Mutating a minibinder against a cyclic diguanosine monophosphate-binding protein

The target is the cyclic diguanosine monophosphate-binding protein of Arhodomonas aquaeolei.

Target sequence: MSDSDERRRFSRIDMDQPARLEADGAGIPVRVIDISLHGALVRPEAEAAIADTPATLTIPLGDEVVIRMHVTPMHREAGFVGLRCDDLPVESAGHLRRLVELNLGDPELLERELEALAGLGDRTD

Starting binder sequence: SEAKDVFTRVMVETSKKYGVDLRKASRSDIERLSENVLRKIKKEAAKKLEKEAKRTGDKRVEEFAELVRMLKFFGSSKLMKVLLKKVLEWAQN

Folding the sequences together gives this model.
Amino acid sequence: MSDSDERRRFSRIDMDQPARLEADGAGIPVRVIDISLHGALVRPEAEAAIADTPATLTIPLGDEVVIRMHVTPMHREAGFVGLRCDDLPVESAGHLRRLVELNLGDPELLERELEALAGLGDRTD
Amino acid sequence: SEAKDVFTRVMVETSKKYGVDLRKASRSDIERLSENVLRKIKKEAAKKLEKEAKRTGDKRVEEFAELVRMLKFFGSSKLMKVLLKKVLEWAQN
Repeated sequence: MSDSDERRRFSRIDMDQPARLEADGAGIPVRVIDISLHGALVRPEAEAAIADTPATLTIPLGDEVVIRMHVTPMHREAGFVGLRCDDLPVESAGHLRRLVELNLGDPELLERELEALAGLGDRTD
Repeated sequence: SEAKDVFTRVMVETSKKYGVDLRKASRSDIERLSENVLRKIKKEAAKKLEKEAKRTGDKRVEEFAELVRMLKFFGSSKLMKVLLKKVLEWAQN
């Protein structure tokens, strides 16, 4: 069992990023405090109650990059709400996995990604 | 490749604006860069690469832009220095 795989599964990324938490067609603005492949910690931006029902957390990272995570609120503490990840669509999983791997600070991973994008040593596109 | 050349030029131009000429710099020069300079280079380079990706329609330029943008969300100057050292290698060939 690889230590890097387990660290990747449990690593949380501090983000401080605006997002939306949507359920039943209604959404509230939240601020993502941290995120991992297992869930997220958020703070509602306004005094709004978050129901204990399944929701979608949408985190914009740029014009074309969005993370959508299907979540269930699990606990509340000091104005924070802990969200469990129930499902992560394929595109969002790819973006989040990349964020987690880069957050681990592996210089060899970054160098391999740069070389792949440059076409050096890449045998298939 | 064309995407590598676009990426290298954007990174060299952006870094030079903030006081480091990657065509002449040493790896030690990159190690000495402050967090503030690295943050400015990262932010401006990501925007320029996004603009170049839209102008050219080149998917690989877009992927370079995404990579740099992802580094924006970490406070780690270490990865940004790794990226700049790679660009230094490509710029000095």

All structures and outcomes below are computed predictions, and none has been checked by experiment.

1. Is the L67I version of the binder predicted to bind better than the starting design? No, they are on par. In the binder's fourth helix, L67 rests against the target's L110 and L114, while isoleucine touches E113 and L114. Elsewhere, changes include a new salt bridge from binder E63 to target R98 and a lost contact between binder F64 and target A118. Either aliphatic shape seems acceptable here, and L67 stays.

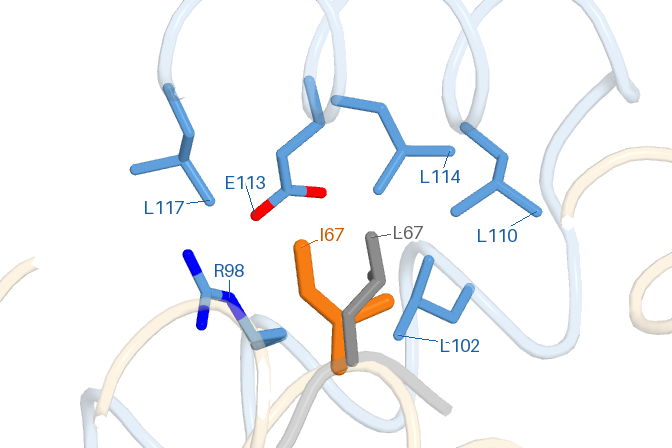
L67I near the target's L110, E113 and L114, with the old side chain gray, the new one orange and target residues blue. The close-ups each come from a single predicted structure, whose polar contacts are dashed; the text counts only contacts that most of the models share.

2. Is the F74L variant expected to bind less well than the starting design? No, better binding is expected. In the loop after the binder's fourth helix, both side chains meet the target's I13, L99, L102 and N103. Leucine may fit this largely hydrophobic patch more comfortably than a rigid ring, though the unchanged contacts cannot settle that. F74L is carried forward.

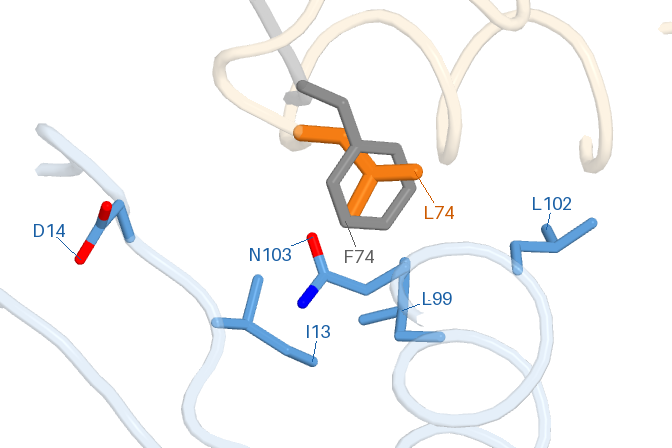
F74L with the target's I13, L99, L102 and N103.

3. Suppose we need a binder at least as good as the best design so far. Does D5R clear that bar? Yes, it is predicted to match it. Neither aspartate nor arginine at this site in the binder's first helix keeps a steady contact with the target, which probably explains why reversing the charge matters so little. D5 is retained.

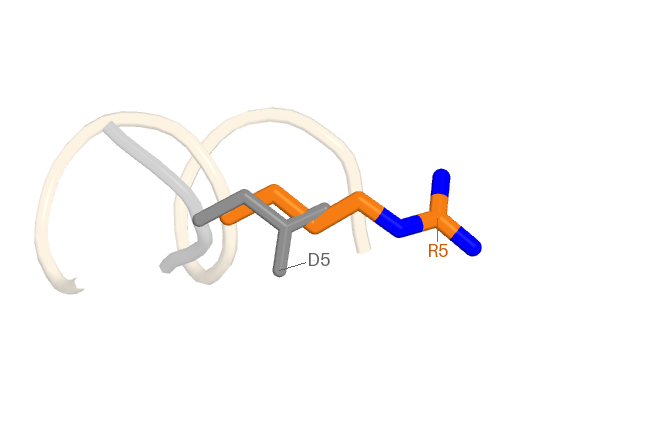
D5R, with no target residue close enough to be drawn.

4. Does K78R make a better binder than the best design so far? No, the two are predicted to be level. K78, in the binder's fifth helix, lies against the target's P107, whereas arginine hydrogen-bonds to the backbone of target G105. One long, positive side chain replaces another, and the exchange of contacts appears even. K78 stays.

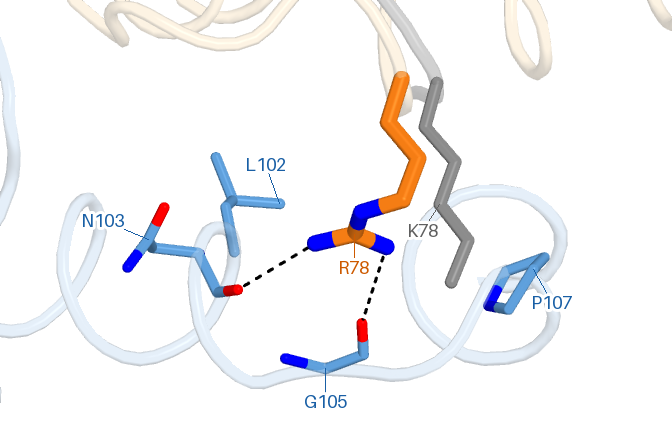
K78R beside the target's G105 and P107.

5. Is weaker binding predicted for M70S than for the best design so far? Yes, weaker binding is predicted. M70, in the binder's fourth helix, packs against the target's H95, R98 and L99. The serine variant cannot be placed reliably on the target, so its contacts are unknown. A small polar group presumably leaves bare the surface that methionine covers. The mutation is dropped.

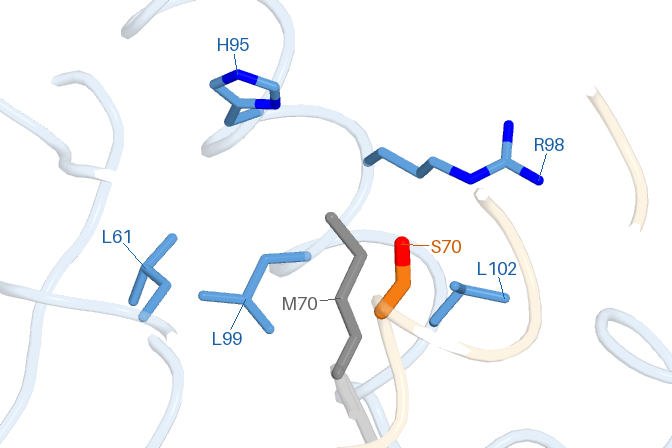
M70S near the target's H95, R98 and L99.

6. Does the F7L variant at least equal the best design so far? Yes, its predicted binding is about the same. F7 reaches from the binder's first helix to the target's L114, and the shorter leucine has no lasting contact. The ring's contribution seems small, perhaps because other binder residues also cover L114. F7 remains.

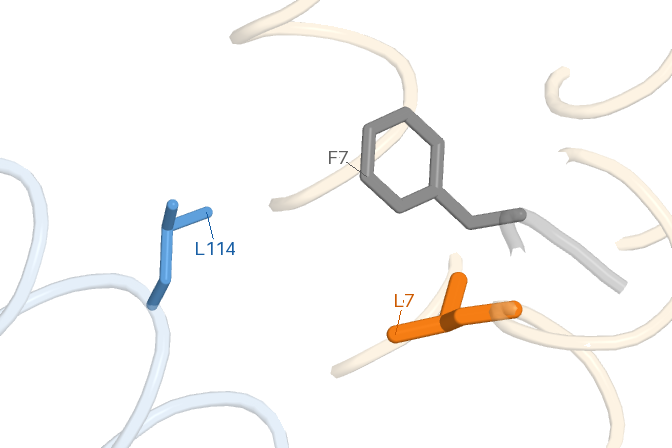
F7L and the target's L114.

7. Is the K4V version a better binder than the best design so far? No, they are modelled as comparable. Lysine and valine both touch the target's A118 from the binder's first helix, suggesting that the charge is dispensable. Binder F7, F64 and L79 lose contact with target L114, A118 and L102, respectively, at no evident net cost. K4V is not adopted.

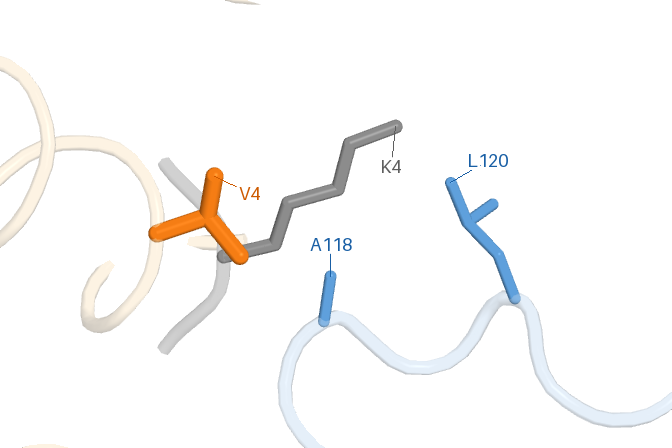
K4V next to the target's A118 and L120.

8. Would one expect S1E to weaken binding relative to the best design so far? No, similar binding is expected. S1, at the binder's amino terminus, hydrogen-bonds to the backbone of the target's A118, while glutamate finds no steady partner. A bond at an exposed chain end competes with water and may be worth little. S1 is kept.

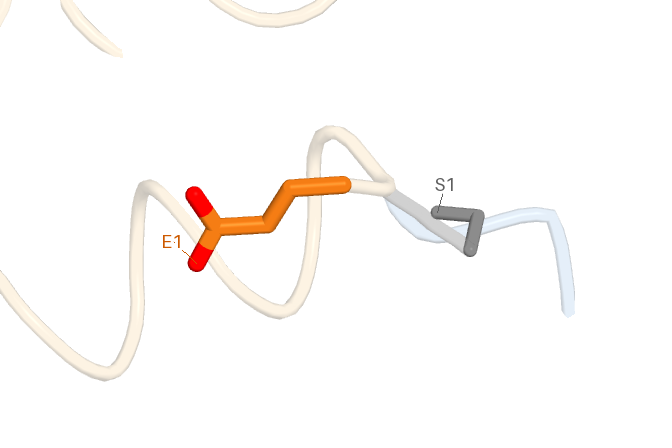
S1E, with the old binder laid onto the new pose and no target residue near enough to draw.

9. If the best design so far sets the bar, does R69V clear it? Yes, and it is predicted to surpass it by a wide margin. R69, in the binder's fourth helix, touches the target's L61. Valine contacts both L61 and V65, and binder K54 gains a salt bridge to target E64. A compact nonpolar group likely suits these hydrophobic loop residues better than a long charged one, and may let the loop settle against the binder. R69V joins F74L.

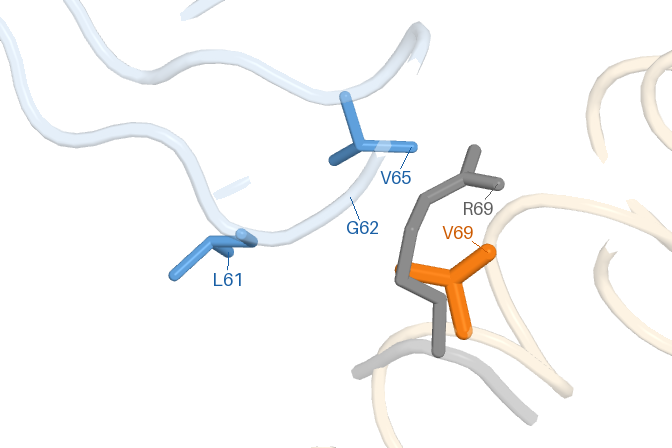
R69V with the target's L61, G62 and V65.

10. Does F64N give a better binder than the best design so far? No, it is predicted to be a far poorer one. From the binder's fourth helix, F64 covers the target's L114, L117 and A118. With asparagine, no dependable arrangement of the complex emerges. A short polar amide is probably a poor replacement for a ring on this nonpolar face of a target helix. F64 stays.

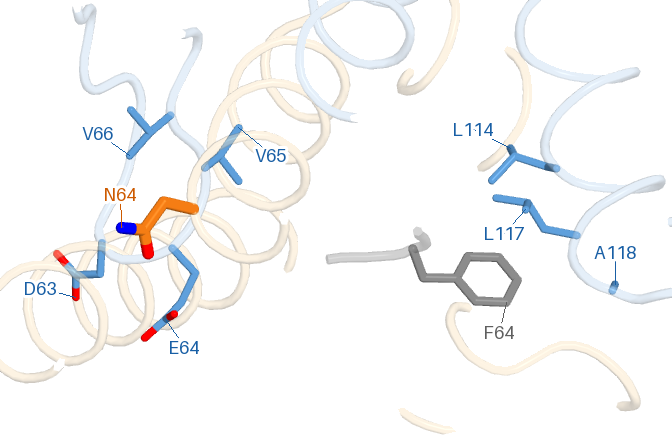
F64N, with the variant laid onto the earlier design's pose, shown with target residues including L114, L117 and A118.

11. Is the E66D variant predicted to bind less well than the best design so far? No, comparable binding is predicted. E66, in the binder's fourth helix, touches the target's V65 and H95 and forms a salt bridge with R98, but also sits near the like-charged E91. The shorter aspartate keeps only the V65 contact. Relief from repulsion may offset the lost bridge, and the retained negative charge may still attract R98 from a distance. E66 is retained.

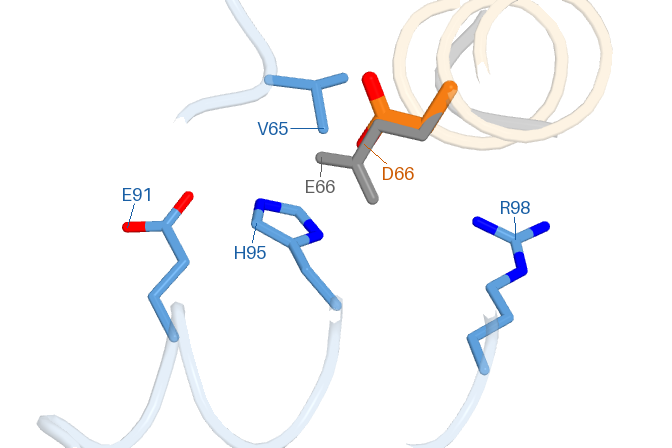
E66D among the target's V65, E91, H95 and R98.

12. Is the F64M variant at least as good as the best design so far? Yes, it is predicted to match it. Methionine keeps phenylalanine's contacts with the target's L117 and A118 but gives up L114, and binder F73 loses touch with target L99. Set beside the asparagine result, this suggests that position 64 needs hydrophobic bulk, though not necessarily a ring. The design keeps F64.

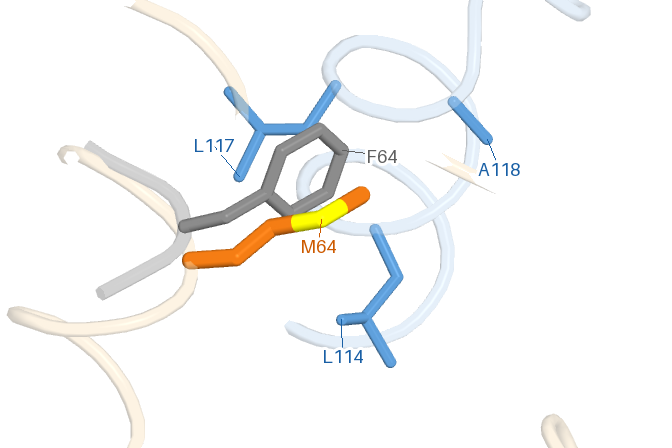
F64M against the target's L114, L117 and A118.

13. Is the F64R version a better binder than the best design so far? No, its predicted binding is much poorer. Where phenylalanine lies on the target's L114, L117 and A118, arginine leaves the binder's placement too uncertain to assign contacts. Arginine is not short of length, so the likely problem is a charged group on a nonpolar patch. The mutation is discarded.

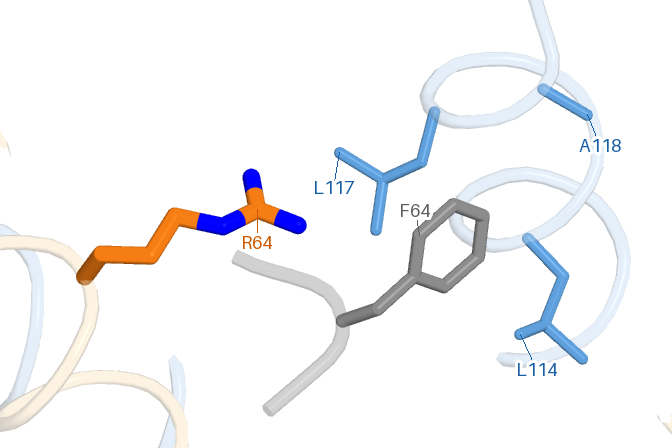
F64R by the target's L114, L117 and A118, with the variant laid onto the earlier design's pose.

14. Should M70L be expected to bind less well than the best design so far? No, far better binding is expected. Methionine now contacts the target's H95, R98, L99 and L102, and leucine keeps all but H95. Binder E66 gains packing against target R98, while binder F73 and L74 lose contact with target L99. The contacts alone do not explain so large a gain. Leucine may supply the nonpolar bulk that serine lacks, with less flexibility to lose on binding than methionine. M70L is carried forward with F74L and R69V.

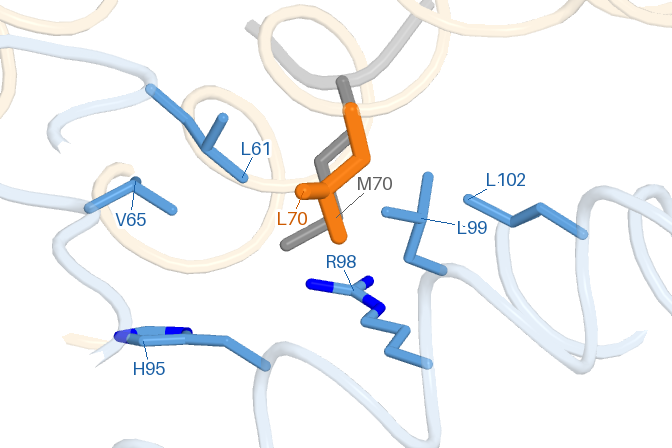
M70L with the target's H95, R98, L99 and L102.

15. Does E66M meet the standard of the best design so far? No, it is predicted to fall far short. Methionine still touches the target's V65 and H95, but loses glutamate's hydrogen bond to H95 and its packing and salt bridge with R98. The backbone of binder E63 also loses a hydrogen bond to R98, and binder V69 parts from target V65, although binder L74 regains target L99. Since aspartate is tolerated without the bridge, albeit in an earlier design, negative charge near R98 may matter more than any single bond. E66 stays.

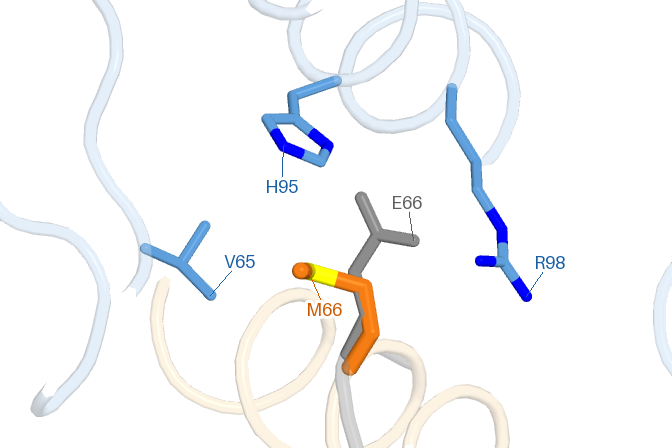
E66M near the target's V65, H95 and R98.

16. Does L70F make a better binder than the best design so far? No, it is predicted to be a poorer one. Phenylalanine keeps leucine's contacts with the target's R98, L99 and L102 and adds L61, V65 and H95. Binder K47 and E50 also gain contacts along the target's D63–V65 loop. However, binder E66 loses its packing on target V65 and R98 and its hydrogen bond to H95. The ring may crowd the site and displace this neighbor, so touching more residues need not mean a better fit. L70 is kept.

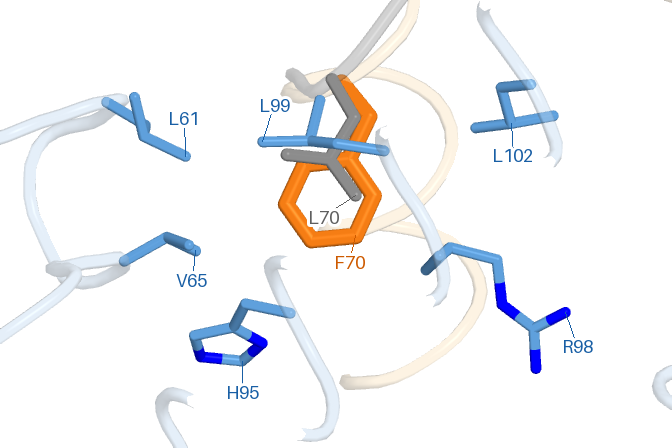
L70F amid the target's L61, V65, H95, R98, L99 and L102.

The best design overall combines R69V, M70L and F74L, and is predicted to bind far better than the starting design.

Final binder sequence: SEAKDVFTRVMVETSKKYGVDLRKASRSDIERLSENVLRKIKKEAAKKLEKEAKRTGDKRVEEFAELVVLLKFLGSSKLMKVLLKKVLEWAQN

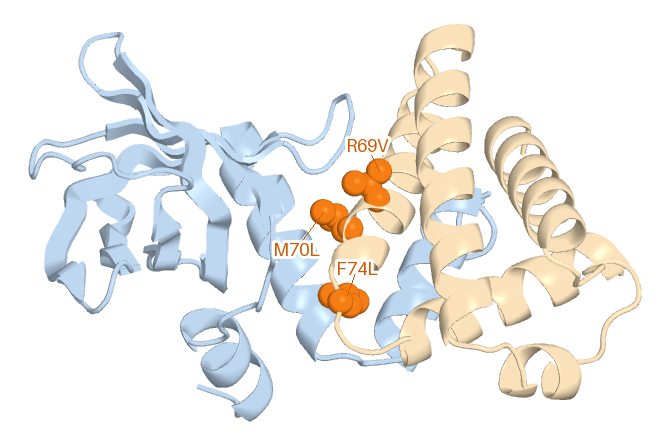
The final complex, with the target pale blue, the binder pale orange and the side chains that differ from the start as orange spheres.

For this target, the predictions favor a hydrophobic face centered on the binder's fourth helix and the loop after it, with side chains sized to each site. They prefer valine at 69, against the target's L61 and V65, leucine at 70, against R98, L99 and L102, and leucine at 74, beside L102 and N103. Position 64 calls for a large nonpolar residue, phenylalanine or methionine, over the target's L117 and A118, while 67 accepts leucine or isoleucine. Position 66 appears to need an acidic residue near the target's R98.

In the model, binder L79, V82, L83, K86 and W90 extend the interface along the target's L110–L120 stretch, but their preferences are untested. The mutations tried at binder positions 1, 4, 5, 7 and 78 make little predicted difference. The predictions argue against polar or charged residues at 64, arginine at 69, a small polar residue or a bulky ring at 70, and replacing the acid at 66 with a nonpolar side chain.